The target is an anti-sigma factor antagonist from Micromonosporaceae.

Target sequence: MSLFMERASTPQATHEVEVLPDAVRVSLAGEFDLMTEQDLTTWLVGAIEAHPGRPVEVDMDRVTFLDSSGIRVLLSAHGLAARHGGSFRLTRASGMVREVLDIVDVYAFLSGEGDGGEAGPLAV

Starting minibinder: MSEERRKEVERGLERYEYYKSFMSDEEIEEVERRAHAIAEKYGISDDEGYFIAFALLNIFGFLV

Modelled complex:
Amino acid sequence: MSLFMERASTPQATHEVEVLPDAVRVSLAGEFDLMTEQDLTTWLVGAIEAHPGRPVEVDMDRVTFLDSSGIRVLLSAHGLAARHGGSFRLTRASGMVREVLDIVDVYAFLSGEGDGGEAGPLAV
Amino acid sequence: MSEERRKEVERGLERYEYYKSFMSDEEIEEVERRAHAIAEKYGISDDEGYFIAFALLNIFGFLV
């Protein structure tokens, strides 16, 4: 406990949930890696299970770092949302985070715009 | 490259430098090899290549 309190006080990652007429929006901010993996999982699972059958929209506009651990959580949440009768899509990924997602075709798969991105990005 | 993108890349490379102390020489060489390949393939800077190579070092695996 005290070791963590001796570090920077600013949280590495945060989220905000907005229930909109057409979707549940989860706005993510900050840096997502192994240190935030459990938090990100909790936030996305929580939003999906609290609003079963609803489209979940994850706004990535303020995400400044995303690695394979975060991508794994996003893909798992996509499957979970489908199992709960809803849907899951990313929006507004930009900068280097968008480049990372594009290179592995995960953004095309998770953006939900009919990109036809099947299981392709992770088959390699 | 915009100022925002440059800052984003710099912060990501700071993360890479921190994690290098926990990485094997083989892992570091893999990141370097992939970084240069990515930079060449997509016509971006070496630093951007390192950002991406590190972020994807262990897609669907564990950071080793």
């Amino acid at each position: 406990m005290s070791l963590f309190m001796e570090r920077a006080s600013t949280p590495q990652a945060t989220h905000e949930v907005e229930v909109l007429p057409d979707a549940v929006r989860v706005s993510l901010a900050g840096e997502f890696d192994l240190m935030t993996e459990q938090d990100l999982t909790t936030w996305l699972v929580g939003a999906i299970e609290a609003h079963p059958g609803r489209p979940v929209e994850v706004d990535m506009d303020r995400v400044t770092f995303l690695d394979s651990s975060g991508i794994r959580v996003l893909l798992s949440a996509h499957g979970l949302a489908a199992r709960h009768g809803g849907s899951f899509r990313l929006t507004r990924a930009s900068g280097m985070v968008r480049e990372v997602l594009d290179i592995v075709d995960v953004y095309a798969f998770l953006s939900g715009e009919g990109d036809g991105g099947e299981a392709g990005p992770l088959a390699v | 490259m915009s100022e925002e993108r440059r800052k984003e890349v710099e912060r990501g490379l700071e993360r890479y430098e921190y994690y290098k102390s926990f990485m094997s020489d083989e892992e570091i060489e893999e990141v370097e090899r992939r970084a240069h390949a990515i930079a060449e393939k997509y016509g971006i800077s070496d630093d951007e290549g390192y950002f991406i190579a590190f972020a994807l070092l262990n897609i669907f695996g564990f950071l080793v």

All structures and outcomes here are computed predictions, and none comes from a measurement.

## Variant 1: I59Y

What does I59Y do in the loop after the binder's third helix?

The predicted effect is positive. I59 rests against the target's S68 and L122, and tyrosine keeps both contacts while also reaching I71 and V104. The larger ring probably covers more of this mostly hydrophobic patch. This variant becomes the incumbent, the best design so far and the base for the next swap.

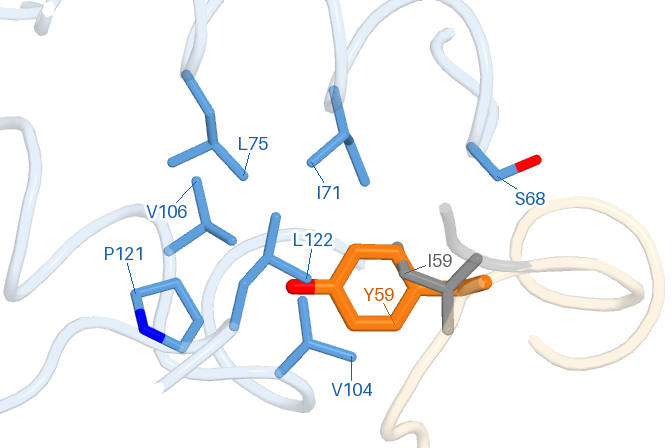
I59Y, with the old side chain in gray, the new one in orange, and target residues including S68, I71, V104 and L122 in blue. Throughout, dashed lines are the polar contacts of just the one model drawn; a bond that most other predictions lack is treated as absent in the text.

## Variant 2: R5Y

How does R5Y, in the binder's first helix, fare?

This variant is predicted to bind far worse. R5 lies against the target's M96 and E99 and forms a salt bridge with the latter. With tyrosine, the binder cannot be placed reliably, so the new contacts are unknown. Losing the charge pair is a plausible cause, and the incumbent keeps R5.

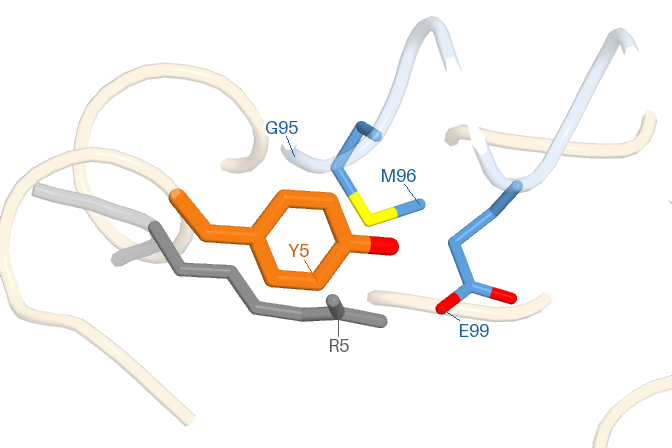
R5Y laid onto the incumbent's pose, beside target residues G95, M96 and E99.

## Variant 3: R15V

What follows from R15V, farther along the same helix?

The predicted effect is strongly negative. R15 forms salt bridges with E31 and D33 in a target loop and leans on the target's F65. Valine is short and uncharged, so it presumably cannot serve this acidic pair, and the variant yields no trustworthy bound arrangement. R15 stays.

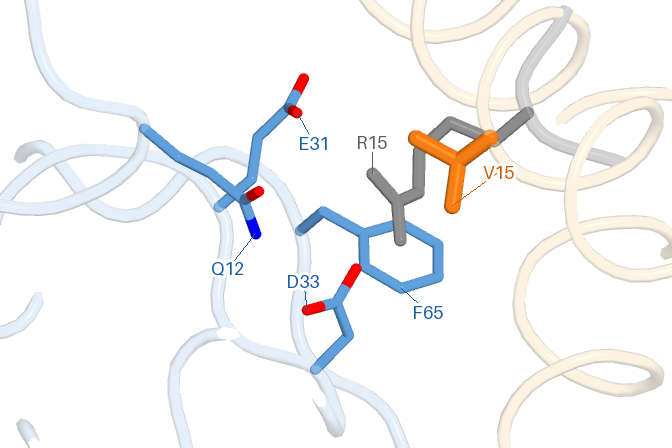
R15V superimposed on the incumbent's pose, with target residues Q12, E31, D33 and F65.

## Variant 4: F60P

What happens with F60P in the binder's last loop?

The design is predicted to bind better. Phenylalanine and proline both only graze the target's L122, so the contacts do not explain the gain. Proline restricts the backbone and might steady the loop beside the binder's Y59, though that is conjecture. The incumbent now carries I59Y and F60P.

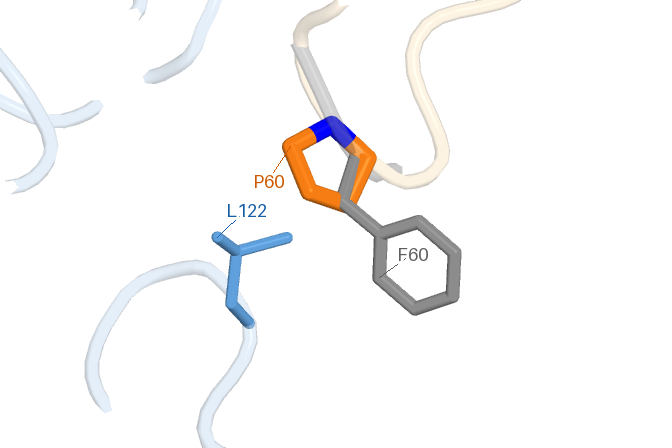
F60P next to the target's L122.

## Variant 5: L56V

How does the design respond to L56V in its third helix?

It is predicted to bind worse. L56 sits against V100 and V104 on a target helix, whereas the shorter valine reaches only V104. The binder's Y19 picks up a contact with the target's D33, apparently without making up the difference. Leucine's shape seems to suit this site better, and it is retained.

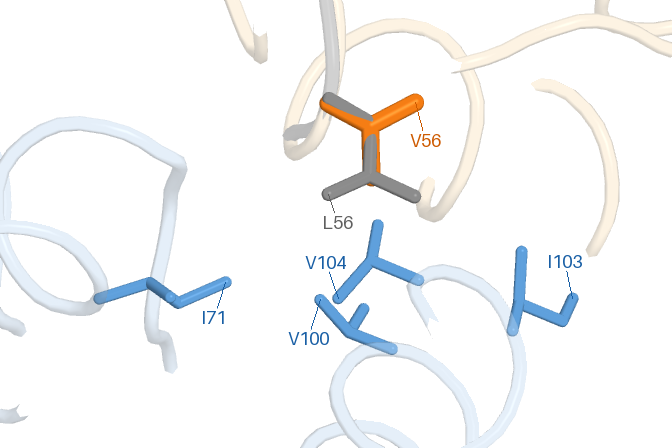
L56V among target residues I71, V100, I103 and V104.

## Variant 6: D46I

What comes of D46I, early in the binder's third helix?

The predicted effect is about neutral. Neither aspartate nor isoleucine makes a consistent contact with the target, which probably explains why trading a charge for a hydrophobic group matters so little. The swap is not carried forward.

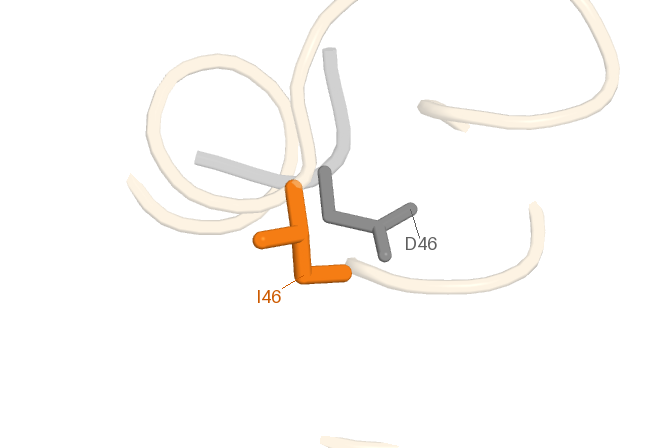
D46I, with no target residue near enough to be drawn.

## Variant 7: R15V

What does R15V do now that the binder also carries F60P?

Again the variant is predicted to bind far worse. In the incumbent, R15 touches the target's E31 and F65 and pairs its charge with E31 and D33. With valine, there is once more no dependable model of the complex. The loop swap seems not to have eased the need for these salt bridges, so R15 remains.

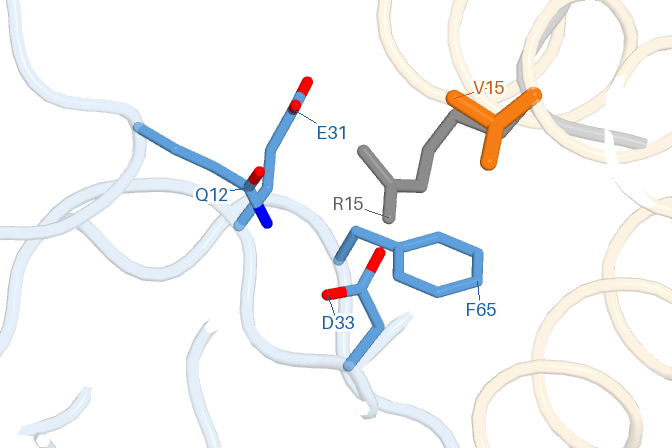
R15V laid onto the pose of the incumbent, near target residues Q12, E31, D33 and F65.

## Variant 8: N58T

How does N58T, just past the binder's third helix, turn out?

Its predicted effect is negative. N58 only brushes the target's S68, and threonine makes similarly faint contact with S68 and R72. The backbones of the binder's A55 and Y59 even gain hydrogen bonds to the target's S68, so the contacts leave the loss unexplained. The incumbent is unchanged.

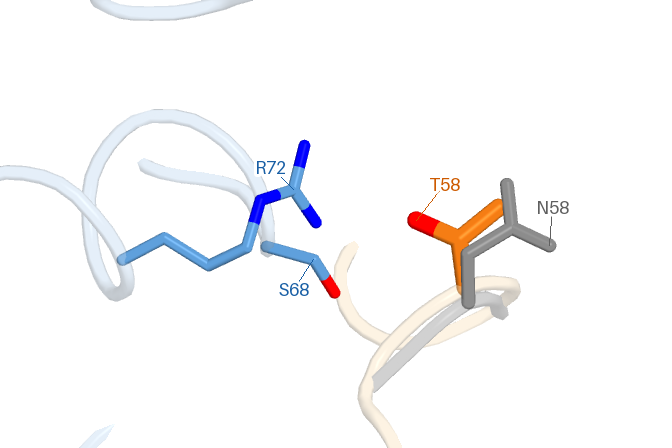
N58T with target residues S68 and R72.

## Variant 9: E48W

What is the effect of E48W in the binder's third helix?

Predicted binding is far worse. E48 lies against the target's M96, while the tryptophan variant has no well-defined position on the target. An aromatic ring can be a good partner for methionine, but this one may be too bulky for the space, or the lost charge may matter. E48 is kept.

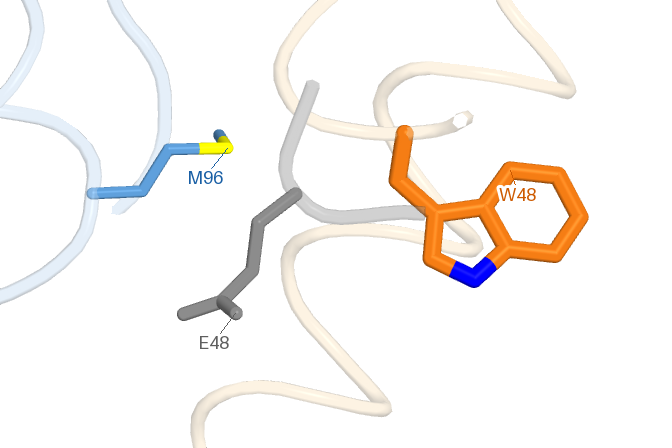
E48W beside the target's M96.

## Variant 10: E8I

Where does E8I, in the first helix, leave the binder?

It is predicted to bind better. E8 contacts the target's G95 and M96 and hydrogen-bonds to the backbone of M96 and V97. Isoleucine gives up those bonds and settles against the target's T64 and M96. A nonpolar side chain may be easier to bury here than a charged one.

Elsewhere, the binder's Y19 gains contact with the target's D33, and the backbones of binder residues A55 and Y59 gain hydrogen bonds to the target's S68. The binder's R5 loses its close packing with the target's E99. These changes may also contribute to the outcome. E8I joins I59Y and F60P in the incumbent.

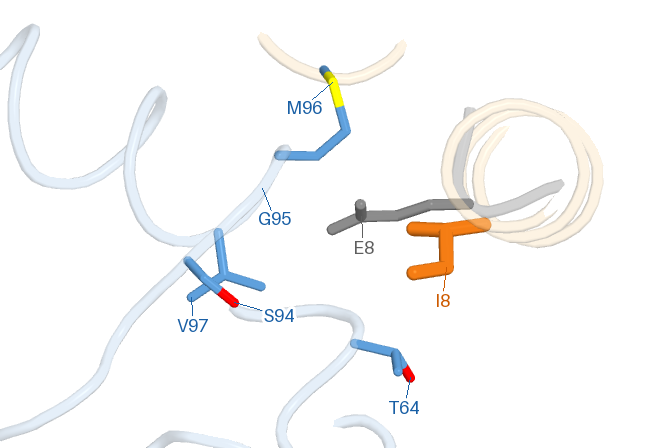
E8I with target residues T64, G95, M96 and V97.

## Variant 11: Y59A

What does Y59A mean for the binder's last loop?

The predicted effect is negative and large. Y59 spans the target's S68, I71, V104 and L122, with its backbone hydrogen-bonded to S68. Alanine still touches S68 but loses the rest. Also gone are the contact between binder Y19 and target D33 and a backbone hydrogen bond from binder A55 to target S68. A methyl group appears too small to cover the patch, and Y59 stays.

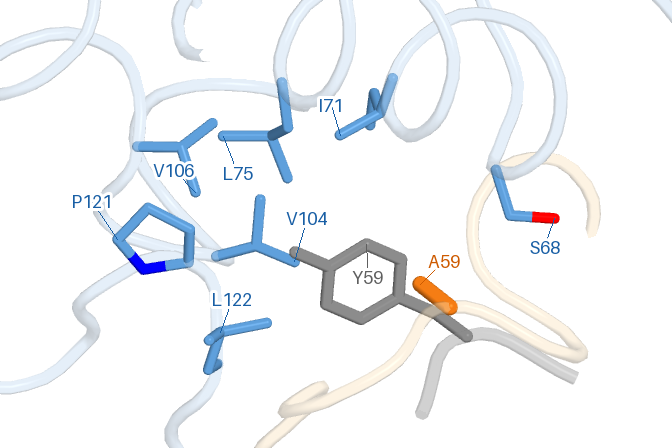
Y59A facing target residues that include S68, I71, V104 and L122.

## Variant 12: L56M

How does L56M in the third helix compare with the incumbent?

It is predicted to bind far worse. Methionine keeps leucine's contacts with the target's V100 and V104 and extends to D67, S68 and I71. However, the binder's A55 and L57 lose backbone hydrogen bonds to the target's S68, and binder Y19 loses contact with target D33.

The longer side chain may disturb its neighbours, so touching more residues need not mean fitting better. Taken with L56V, this suggests a site matched to leucine, which the incumbent keeps.

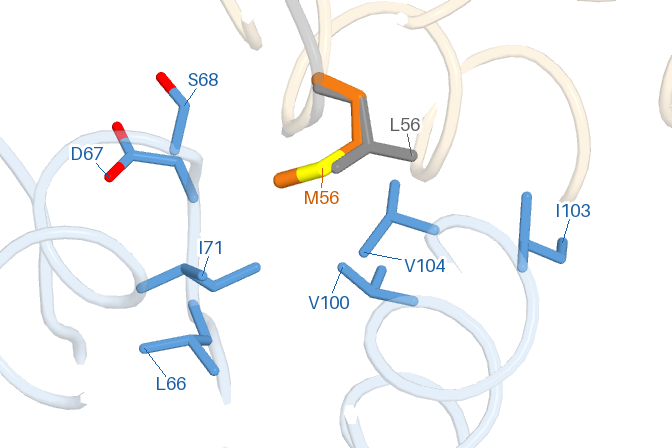
L56M surrounded by target residues including D67, S68, I71, V100 and V104.

## Variant 13: F51M

What changes with F51M, midway along the binder's third helix?

The swap has a strongly negative predicted effect. F51 nestles among the target's F65, M96 and V100, and methionine holds on to only F65 and M96. The binder's A55 also loses the target's V100, and its L57 loses a backbone hydrogen bond to the target's S68. A flexible chain probably fills this hydrophobic site less well than a broad, rigid ring. F51 is retained.

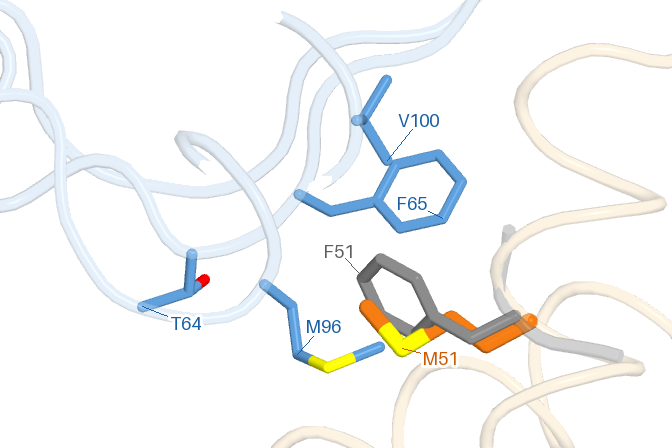
F51M with target residues T64, F65, M96 and V100.

## Variant 14: R15T

What happens when R15T puts a small polar side chain in the binder's first helix?

The variant is predicted to bind far worse. Arginine's salt bridges to the target's E31 and D33 disappear, along with its contact with F65, and threonine merely skims the target's D67. The binder shifts position, and its A55 comes away from the target's F65. Since valine also fares badly, the site probably needs reach and positive charge. The incumbent keeps R15.

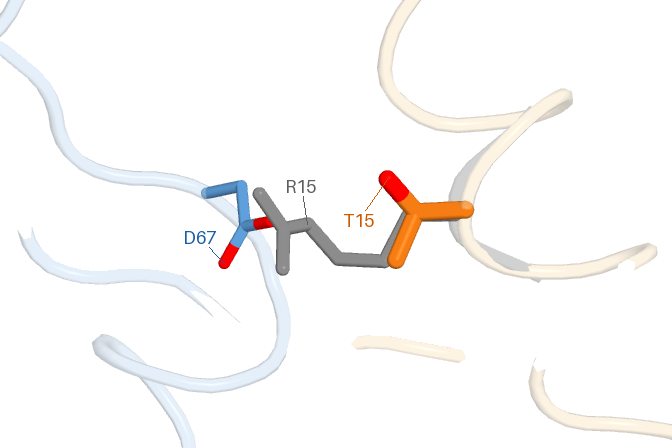
R15T near the target's D67, with the old binder laid onto the new pose.

## Variant 15: F51L

And how does F51L fare in the third helix?

The predicted effect is again strongly negative. Where F51 links the target's F65, M96 and V100, the leucine variant gives no reliable complex to inspect. With methionine and leucine both falling short, hydrophobicity alone seems insufficient, and the ring's size or flatness probably matters. The swap is dropped.

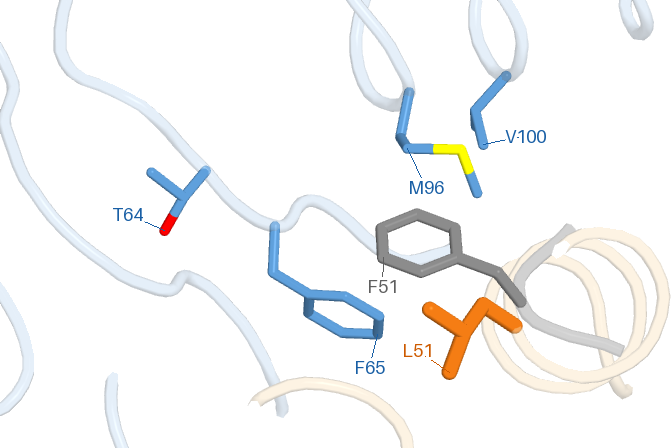
F51L alongside target residues T64, F65, M96 and V100.

## Variant 16: Y59F

What results from Y59F, which removes a hydroxyl from the binder's last loop?

The design is predicted to bind about as well as the incumbent. Phenylalanine preserves the contacts with the target's S68, I71 and V104 and the backbone hydrogen bond to S68, losing only L122. This suggests that the ring does most of the work, with little owed to the hydroxyl. The incumbent stays as it is, with Y59.

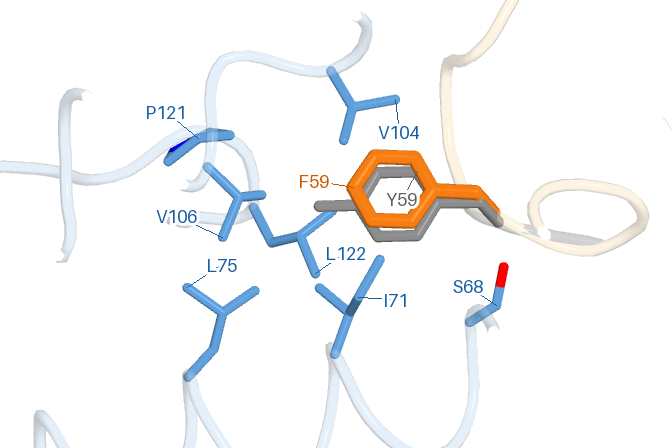
Y59F against target residues including S68, I71, V104 and L122.

## Variant 17: R11Y

How does R11Y in the first helix affect the binder?

It is predicted to bind far worse. R11 lies against the target's E31 and forms a salt bridge with it. Tyrosine still touches E31, replaces the salt bridge with a hydrogen bond, and reaches the target's L3, F4 and R7.

The binder's R15 gains the target's F4 but loses its close packing with E31, while the binder's Y19 loses both its contact and its hydrogen bond with the target's D33. The new contacts apparently cannot offset a weakened network around the acidic loop, so R11 remains.

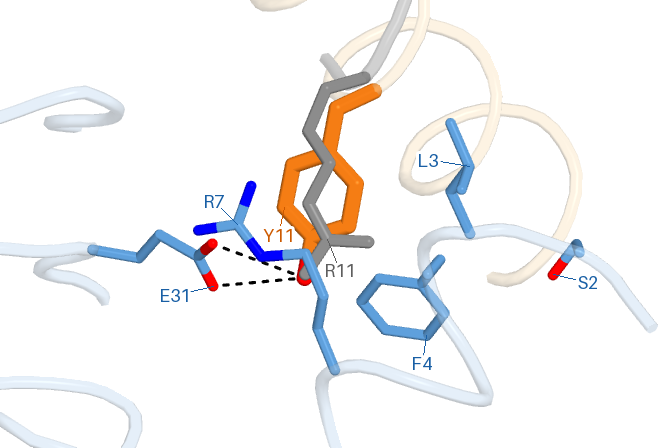
R11Y with target residues L3, F4, R7 and E31.

## The best design and what the target wants

The best design is variant 10, which carries E8I, I59Y and F60P. It is predicted to bind far better than the start, and its interface is modelled with confidence.

Final sequence: MSEERRKIVERGLERYEYYKSFMSDEEIEEVERRAHAIAEKYGISDDEGYFIAFALLNYPGFLV

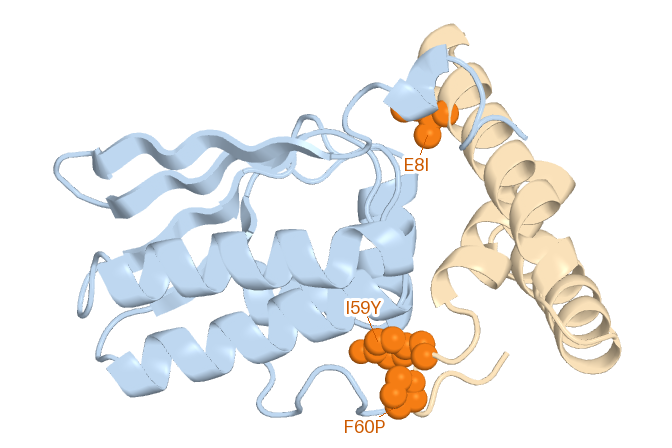
The final complex, with the target in pale blue, the binder in pale orange, and the side chains changed by E8I, I59Y and F60P as orange spheres.

The predictions favor a closely fitted hydrophobic core over the target's F65, M96, V100, I103 and V104. The binder's third helix supplies much of it through F51, I52, F54, A55 and L56. Of those, only 51 and 56 are varied here, and they prefer an aromatic ring and leucine respectively. At the edges, the predictions favor isoleucine over glutamate at binder position 8, and tyrosine or phenylalanine at 59 to cover the target's I71 and V104. Nearby, the binder's backbone hydrogen-bonds to the target's S68, and proline is preferred to phenylalanine at binder position 60 despite making little contact.

The target's acidic residues appear to want long, positively charged partners: binder R11 for E31, binder R15 for E31 and D33, and binder R5 for E99. The predictions argue against trading these arginines for neutral residues, shrinking position 59 to alanine, putting tryptophan at 48 or threonine at 58, and assuming that one hydrophobic side chain can stand in for another at 51 or 56.